Side-chain changes in a nanobody against an HTH cro/C1-type domain-containing protein

The nanobody covers a largely helical surface of its target, an HTH cro/C1-type domain-containing protein. There, leucine, valine and cysteine side chains form a nonpolar patch, bordered by tyrosines, polar side chains and loops.

Target sequence: MKNKVRELRQAANMTQQQLAELVYVSSRTIISLEKGQYNPSLLLAYRIACVFGTTVENLYCLAENKALEDQQYEDLQ

Starting nanobody: QWQLVESGGGLVQAGGSLRLSCTASGFDFSLLYAGWYRQTAGNEREWVAFITSGGRIALADSVKGRFTISRDNAKNTVYLQMNSLKPEDTAVYYCAANTYSGEFARHWGQGTPVTVSS

Here is the predicted structure of the unmutated complex.
């Protein structure tokens, strides 16, 4: 799902490995979630949000992602 | 009320050491992620170090091997040990922490200046 992890990490000049070590995952996991190929657990998303001083809602663009999913459900009628 | 107070800055010769302290006031300090940032005139704040509530750390590449970060939850304090200081480390150093009272916000201390002379 769309998220701001890469943007916020790069603005902090932080490597994927440095972020991974902070939040108890591998750098492969960070790479995958930045590409939108991995959806984190609620607590992993929260730990990442804590690193960057933001909300999970903002970090993961939850309003936008929900709206897109709502449209997909309507299309499956 | 959340409050962060930095101390330990000053003037030091290149190759020297300083230890910065950041004392937090408030509840649940053990749940806070904390970090140090630094700022030179005309630039945005640069991340230096983070420590999680569980004690995991990350250091910016520019300071890795020279700086360490630690915390003492009993004293509500986070430390930045700065060794092998260089003139390029000259900056105002800010402590930062998240709060969850009312809204997510990163709170900053007032800053403590560090000057490294050649």
């Amino acid at each position: 799902m769309k998220n701001k992890v890469r943007e916020l990490r790069q603005a902090a000049n932080m490597t994927q490995q440095q972020l991974a070590e902070l939040v108890y995952v591998s750098s492969r996991t960070i790479i995958s979630l930045e590409k939108g190929q991995y959806n984190p657990s609620l607590l992993l998303a929260y730990r990442i949000a804590c690193v960057f001083g933001t909300t999970v809602e903002n970090l993961y663009c939850l309003a936008e992602n929900k709206a897109l999913e709502d449209q997909q459900y309507e299309d499956l009628q | 009320q959340w409050q962060l107070v930095e101390s330990g800055g000053g003037l030091v010769q290149a190759g020297g050491s300083l230890r910065l302290s950041c004392t937090a006031s408030g509840f649940d300090f053990s749940l806070l992620y904390a970090g140090w940032y630094r700022q030179t005139a005309g630039n945005e704040r640069e991340w230096v170090a983070f420590i999680t509530s569980g004690g995991r750390i990350a250091l910016a590449d520019s300071v890795k091997g020279r700086f360490t970060i630690s915390r003492d939850n009993a004293k509500n304090t986070v430390y930045l040990q700065m060794n092998s200081l260089k003139p390029e480390d000259t900056a105002v150093y800010y402590c930062a922490a998240n709060t969850y009272s009312g809204e997510f916000a990163r709170h900053w201390g007032q800053g403590t200046p560090v000057t490294v002379s050649s």

Structures and the effects of mutations are all inferred from computer predictions rather than measured. Numbering runs sequentially along each chain, not by an antibody scheme. Target residues are labelled as such, and all others belong to the binder, whose variable loops are CDR1, CDR2 and CDR3. Each variant is made from and compared with the current lead, the best design so far.

1. Arg106 in CDR3 hydrogen-bonds to the backbone of target Val51. What consequence does mutating arginine 106 to asparagine have for predicted binding? Result: It becomes weaker, and the starting design remains the lead. The variant cannot be placed reliably on the target; asparagine may be too short to reach that backbone.

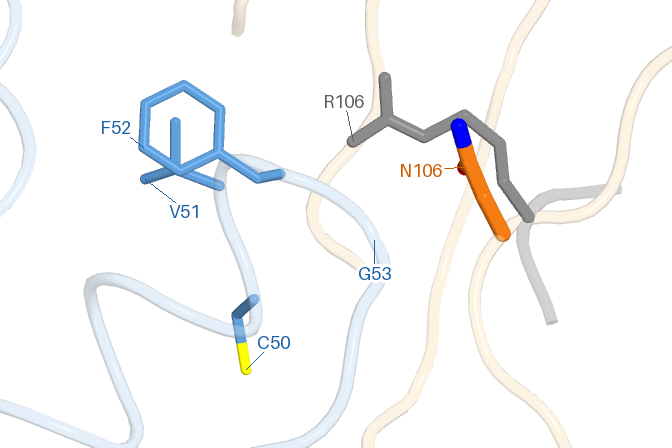
Arginine 106 (gray) to asparagine (orange), with target Cys50, Val51, Phe52 and Gly53 in blue. Throughout, dashed lines are the polar contacts of just the one model drawn; the description keeps to bonds found in a majority of the models.

2. Tyr33 in CDR1 rests against target Cys50 and Val51. Does tyrosine 33 to alanine undermine what the current lead does well? Result: Yes, predicted binding suffers badly. No dependable binding arrangement emerges, plausibly because a methyl group cannot cover the nonpolar surface that the ring does.

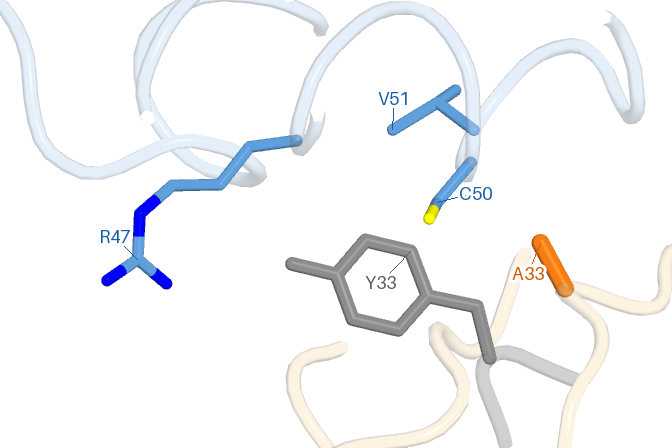
Tyrosine 33 to alanine, with target Arg47, Cys50 and Val51.

3. Asn98 in CDR3 hydrogen-bonds to the backbone of target Cys50. If we mutate asparagine 98 to methionine, does predicted binding go down? Result: Yes, it drops. The variant's placement is uncertain, but a likely cause is the loss of the amide that makes this bond.

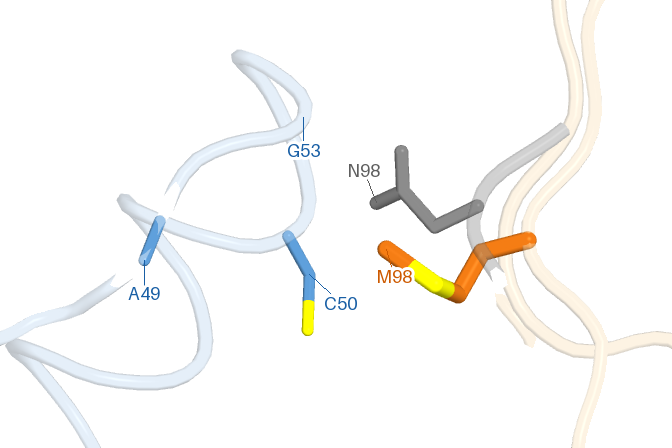
Asparagine 98 to methionine, overlaid on the earlier design's pose, with target Ala49, Cys50 and Gly53.

4. Phe104 in CDR3 lies against target Tyr46, Thr54 and Thr55. How does phenylalanine 104 to threonine affect the computed favorability of binding? Result: It goes up, and this variant becomes the current lead. Thr104 makes no lasting target contact, but Tyr100 gains a hydrogen bond to the backbone of target Cys50, and Ala105 meets target Gly53 and Thr54, while Ala58 leaves target Gln18. Removing the bulky ring may let neighboring loop residues settle closer.

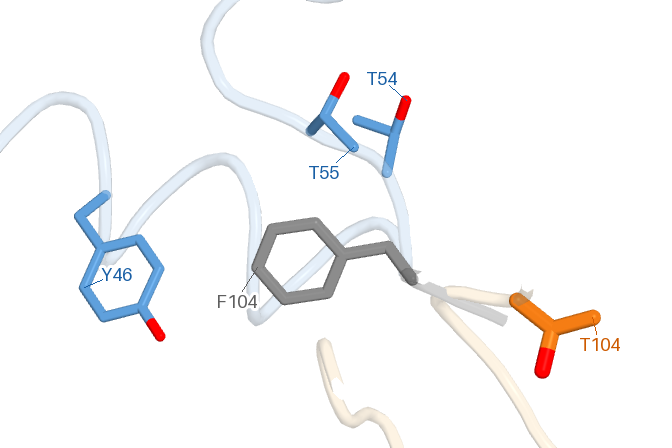
Phenylalanine 104 to threonine, with target Tyr46, Thr54 and Thr55.

5. Ala105 in CDR3 now touches target Gly53 and Thr54. Would alanine 105 to arginine be expected to give a better binder? Result: No, the prediction is a roughly equivalent one, so alanine stays. Arginine touches the same two residues. Hydrogen bonds seen in the starting design reappear, from Asp61 to target Gln18 and from Arg106 to the backbone of target Val51, but Tyr100 loses its new bond. These changes may cancel out.

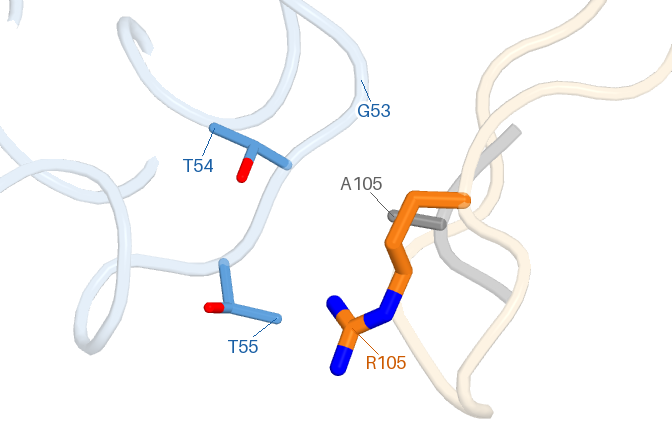
Alanine 105 to arginine, with target Gly53, Thr54 and Thr55.

6. In the current lead, Asn98 hydrogen-bonds to the backbone of target Cys50 and Val51 and touches target Gly53. Does asparagine 98 to leucine undermine this interface? Result: Yes, predicted binding is far weaker, with no trustworthy docked structure. Leucine is close to asparagine in size, so this result and the methionine one together suggest that the polar amide matters.

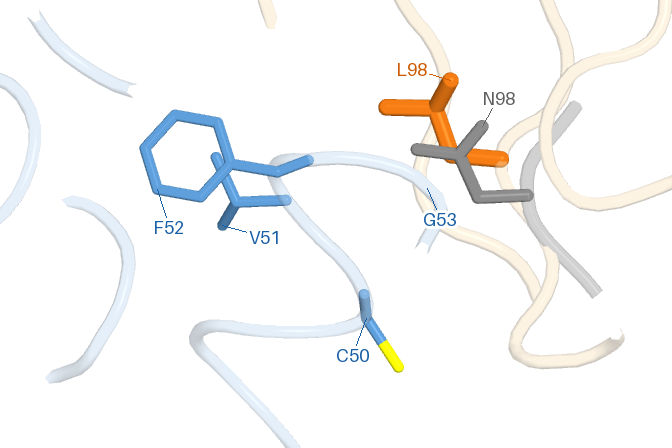
Asparagine 98 to leucine, with target Cys50, Val51, Phe52 and Gly53.

7. Ile57 in CDR2 only grazes target Leu22. If we introduce isoleucine 57 to threonine, does predicted binding fall? Result: No, it holds about steady, and the lead is unchanged. Threonine is just as peripheral, which probably explains the tolerance. Ala58 and Asp61 pick up contacts with target Gln18, without evident benefit.

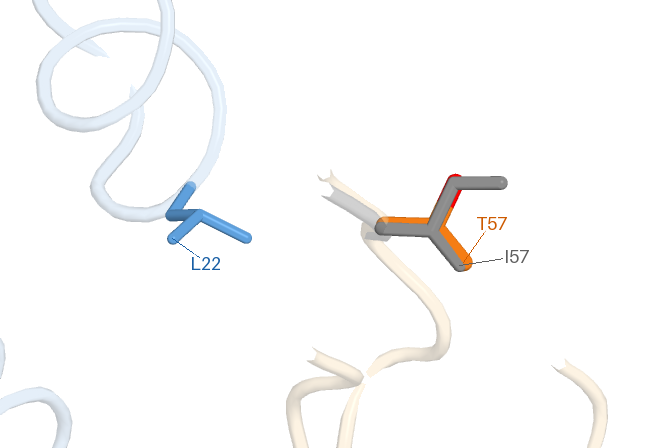
Isoleucine 57 to threonine, with target Leu22.

8. Tyr33 still covers target Cys50 and Val51. How does tyrosine 33 to tryptophan affect the computed favorability of binding? Result: It goes down sharply. Tryptophan keeps both contacts and adds target Val23 and Arg47, and Asp61 and Arg106 regain their hydrogen bonds. However, Arg56 parts from target Leu22, and Asn98 loses its hold on target Val51 and Gly53. The larger ring may disturb the surrounding fit.

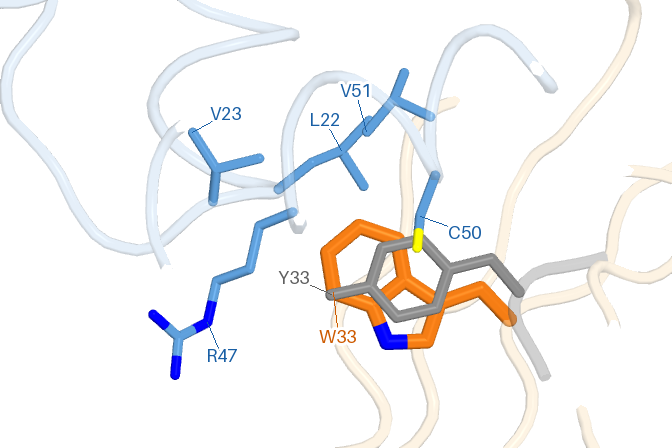
Tyrosine 33 to tryptophan, with target Leu22, Val23, Arg47, Cys50 and Val51.

9. Arg56 in CDR2 hydrogen-bonds to the backbone of target Glu21 and lies along target Leu22 and Tyr24. Would arginine 56 to valine be expected to give a better binder? Result: No, a far worse one is predicted, and its position on the target is unresolved. Short, branched valine cannot make the side-chain hydrogen bond and probably lacks the reach for the packing.

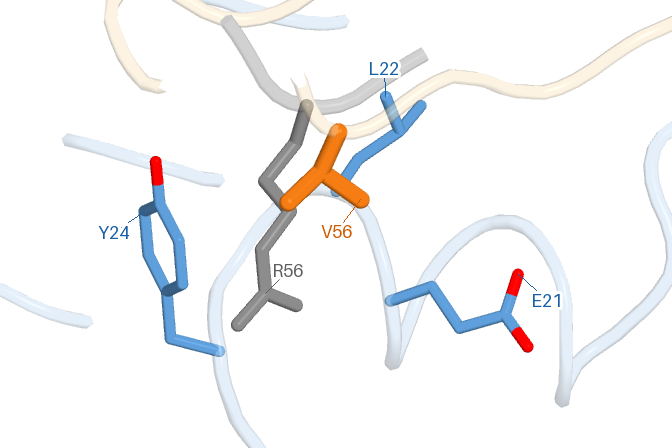
Arginine 56 to valine, with target Glu21, Leu22 and Tyr24.

10. Thr52 in CDR2 sits against target Leu22. What consequence does threonine 52 to glutamine have for predicted binding? Result: It becomes weaker. Glutamine instead touches and hydrogen-bonds to target Tyr24. Despite some gains elsewhere, Arg56 also leaves target Leu22, and Tyr100 loses target Cys50. The new bond seems a poor trade for compact packing on the nonpolar patch.

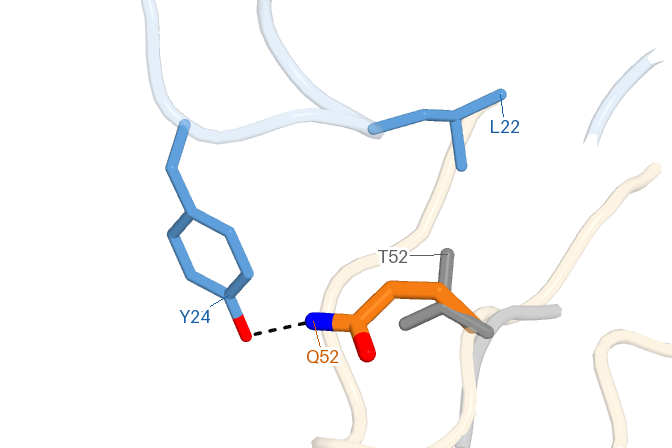
Threonine 52 to glutamine, with target Leu22 and Tyr24.

11. Tyr33 presents a hydroxyl-bearing ring to target Cys50 and Val51. Does tyrosine 33 to phenylalanine undermine the current lead? Result: Yes, predicted binding declines. Phenylalanine keeps those contacts and adds target Leu22. Other contacts form too, but Arg56 loses target Leu22, and Asn98 loses target Val51 and Gly53. The hydroxyl may help position the ring, although it shows no hydrogen bond to the target.

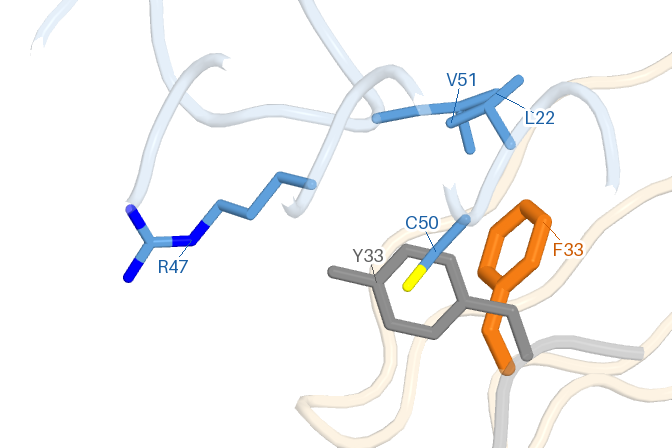
Tyrosine 33 to phenylalanine, with target Leu22, Arg47, Cys50 and Val51.

12. Ala34 in CDR1 has no consistent contact with the target. If we introduce alanine 34 to leucine, does predicted binding go down? Result: No, it goes up, and Leu34 joins Thr104 in the current lead. Leucine makes no consistent contact either, and the only gain is the bond from Asp61 to target Gln18. Poorer variants also have that bond, so the contacts do not explain the improvement. Leucine might brace CDR1 from within the nanobody.

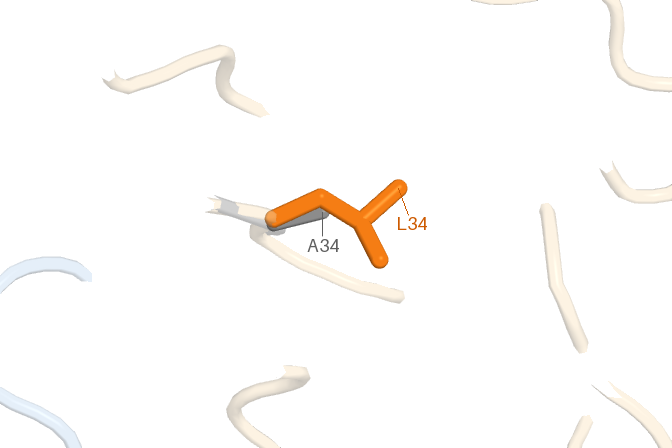
Alanine 34 to leucine, with no target residue near enough to be drawn.

13. With Leu34 beside it, Tyr33 still contacts target Cys50 and Val51. How does tyrosine 33 to tryptophan affect the computed favorability of binding in this setting? Result: It again falls steeply. Tryptophan adds target Val23 and Arg47, and the Tyr100 backbone gains a hydrogen bond to target Tyr46. No lost contact accounts for the drop, though the ring may simply be too large to sit comfortably.

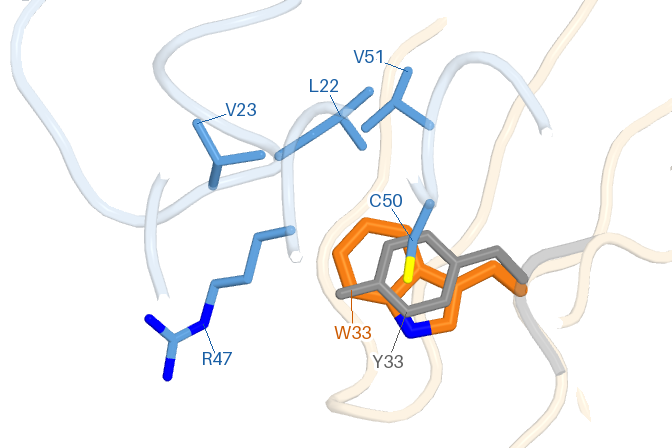
Tyrosine 33 to tryptophan, with target Leu22, Val23, Arg47, Cys50 and Val51.

14. Arg56 continues to span target Glu21, Leu22 and Tyr24. Would arginine 56 to isoleucine be expected to give a better binder? Result: No, the prediction is a much worse one, with no well-defined placement. As with valine, a branched nonpolar side chain seems unable to replace arginine's length and polar tip.

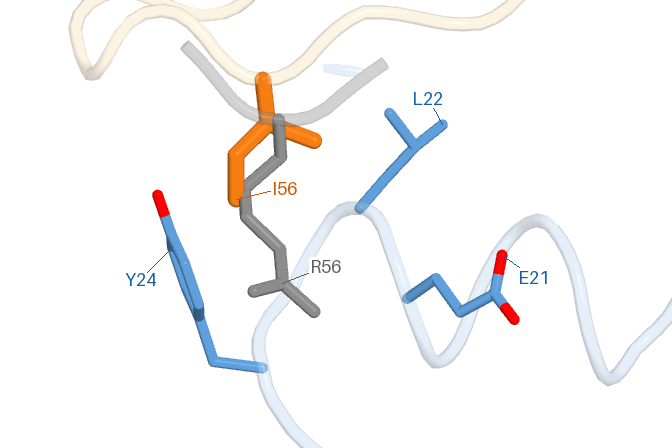
Arginine 56 to isoleucine, with target Glu21, Leu22 and Tyr24.

15. In the current lead, Ala105 only brushes target Gly53. What consequence does alanine 105 to arginine have for predicted binding here? Result: It becomes stronger, and Arg105 is carried forward. Arginine lies across target Gly53, Thr54 and Thr55. Trp47 gains target Ala12, and Tyr100 trades its packing against target Tyr46 for a hydrogen bond through its own backbone. In variant 5, arginine merely repeated alanine's contacts. With Leu34 present it adds new ones, which may explain the different outcome.

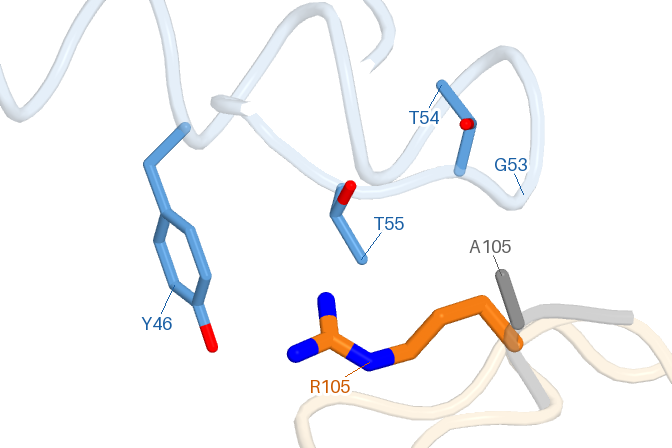
Alanine 105 to arginine, with target Tyr46, Gly53, Thr54 and Thr55.

16. Tyr33 remains against target Cys50 and Val51. Does tyrosine 33 to alanine undermine the lead that now carries Arg105? Result: Yes, predicted binding is much weaker. Alanine makes no stable target contact, and Tyr100 loses its bond to target Tyr46. The accumulated mutations apparently cannot compensate for the missing ring.

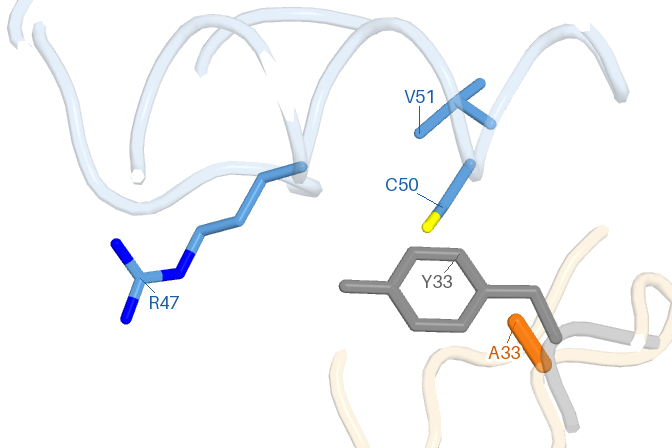
Tyrosine 33 to alanine, with target Arg47, Cys50 and Val51.

17. Arg56 still bonds to the backbone of target Glu21 and touches target Leu22 and Tyr24. If we introduce arginine 56 to valine into this lead, does predicted binding go down? Result: Yes, it drops greatly, and the lead stands. The complex cannot be modelled with confidence, and lost reach and hydrogen bonding remain the likely causes.

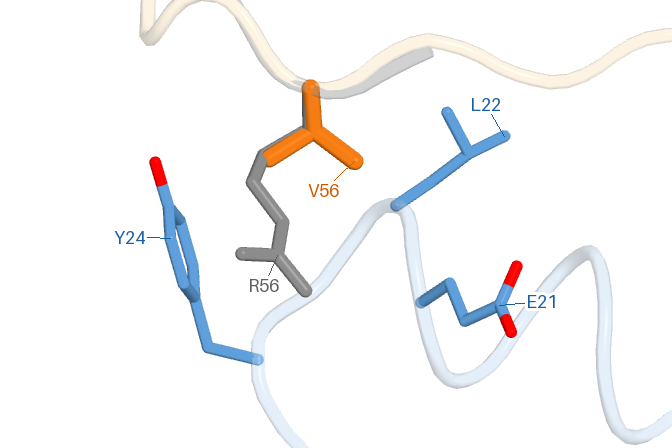
Arginine 56 to valine, overlaid on the earlier design's pose, with target Glu21, Leu22 and Tyr24.

The best design overall combines phenylalanine 104 to threonine, alanine 34 to leucine and alanine 105 to arginine. It is predicted to bind far better than the starting nanobody, and its interface is modelled with confidence.

Final nanobody: QWQLVESGGGLVQAGGSLRLSCTASGFDFSLLYLGWYRQTAGNEREWVAFITSGGRIALADSVKGRFTISRDNAKNTVYLQMNSLKPEDTAVYYCAANTYSGETRRHWGQGTPVTVSS

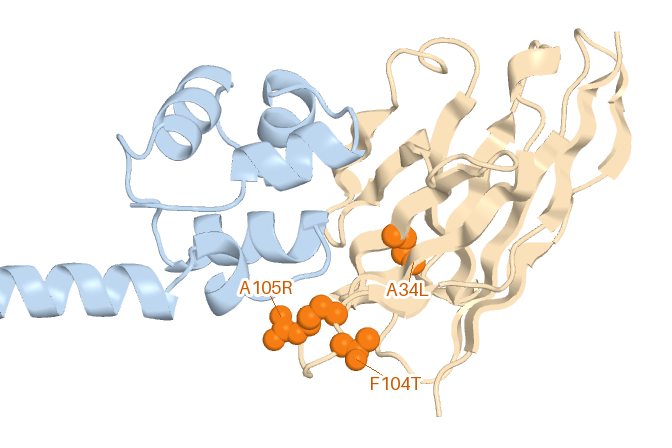
The whole final complex, with the target pale blue, the binder pale orange and the side chains that differ from the start as orange spheres.

The predictions favor a binder that covers target Leu22, Cys50 and Val51 with closely fitted side chains, here Tyr33, Phe50 and Thr52. Tyrosine is preferred at 33 over alanine, phenylalanine and tryptophan, and compact threonine at 52 over glutamine. Around this patch, they favor polar side chains that reach the target's backbone: Arg56, Asn98 and Arg106. Trp47, Leu59 and Asp61 engage target Gln18, and Tyr100 bonds to target Tyr46, though these binder positions are untested.

The predictions also favor small, polar threonine over phenylalanine at 104, leucine at 34 and, with both present, a long arginine at 105 lying across the target's Gly53 to Thr55 loop. They argue against nonpolar replacements at 56 or 98, shortening Arg106 to asparagine, and enlarging the ring at 33, even though a larger ring touches more of the target.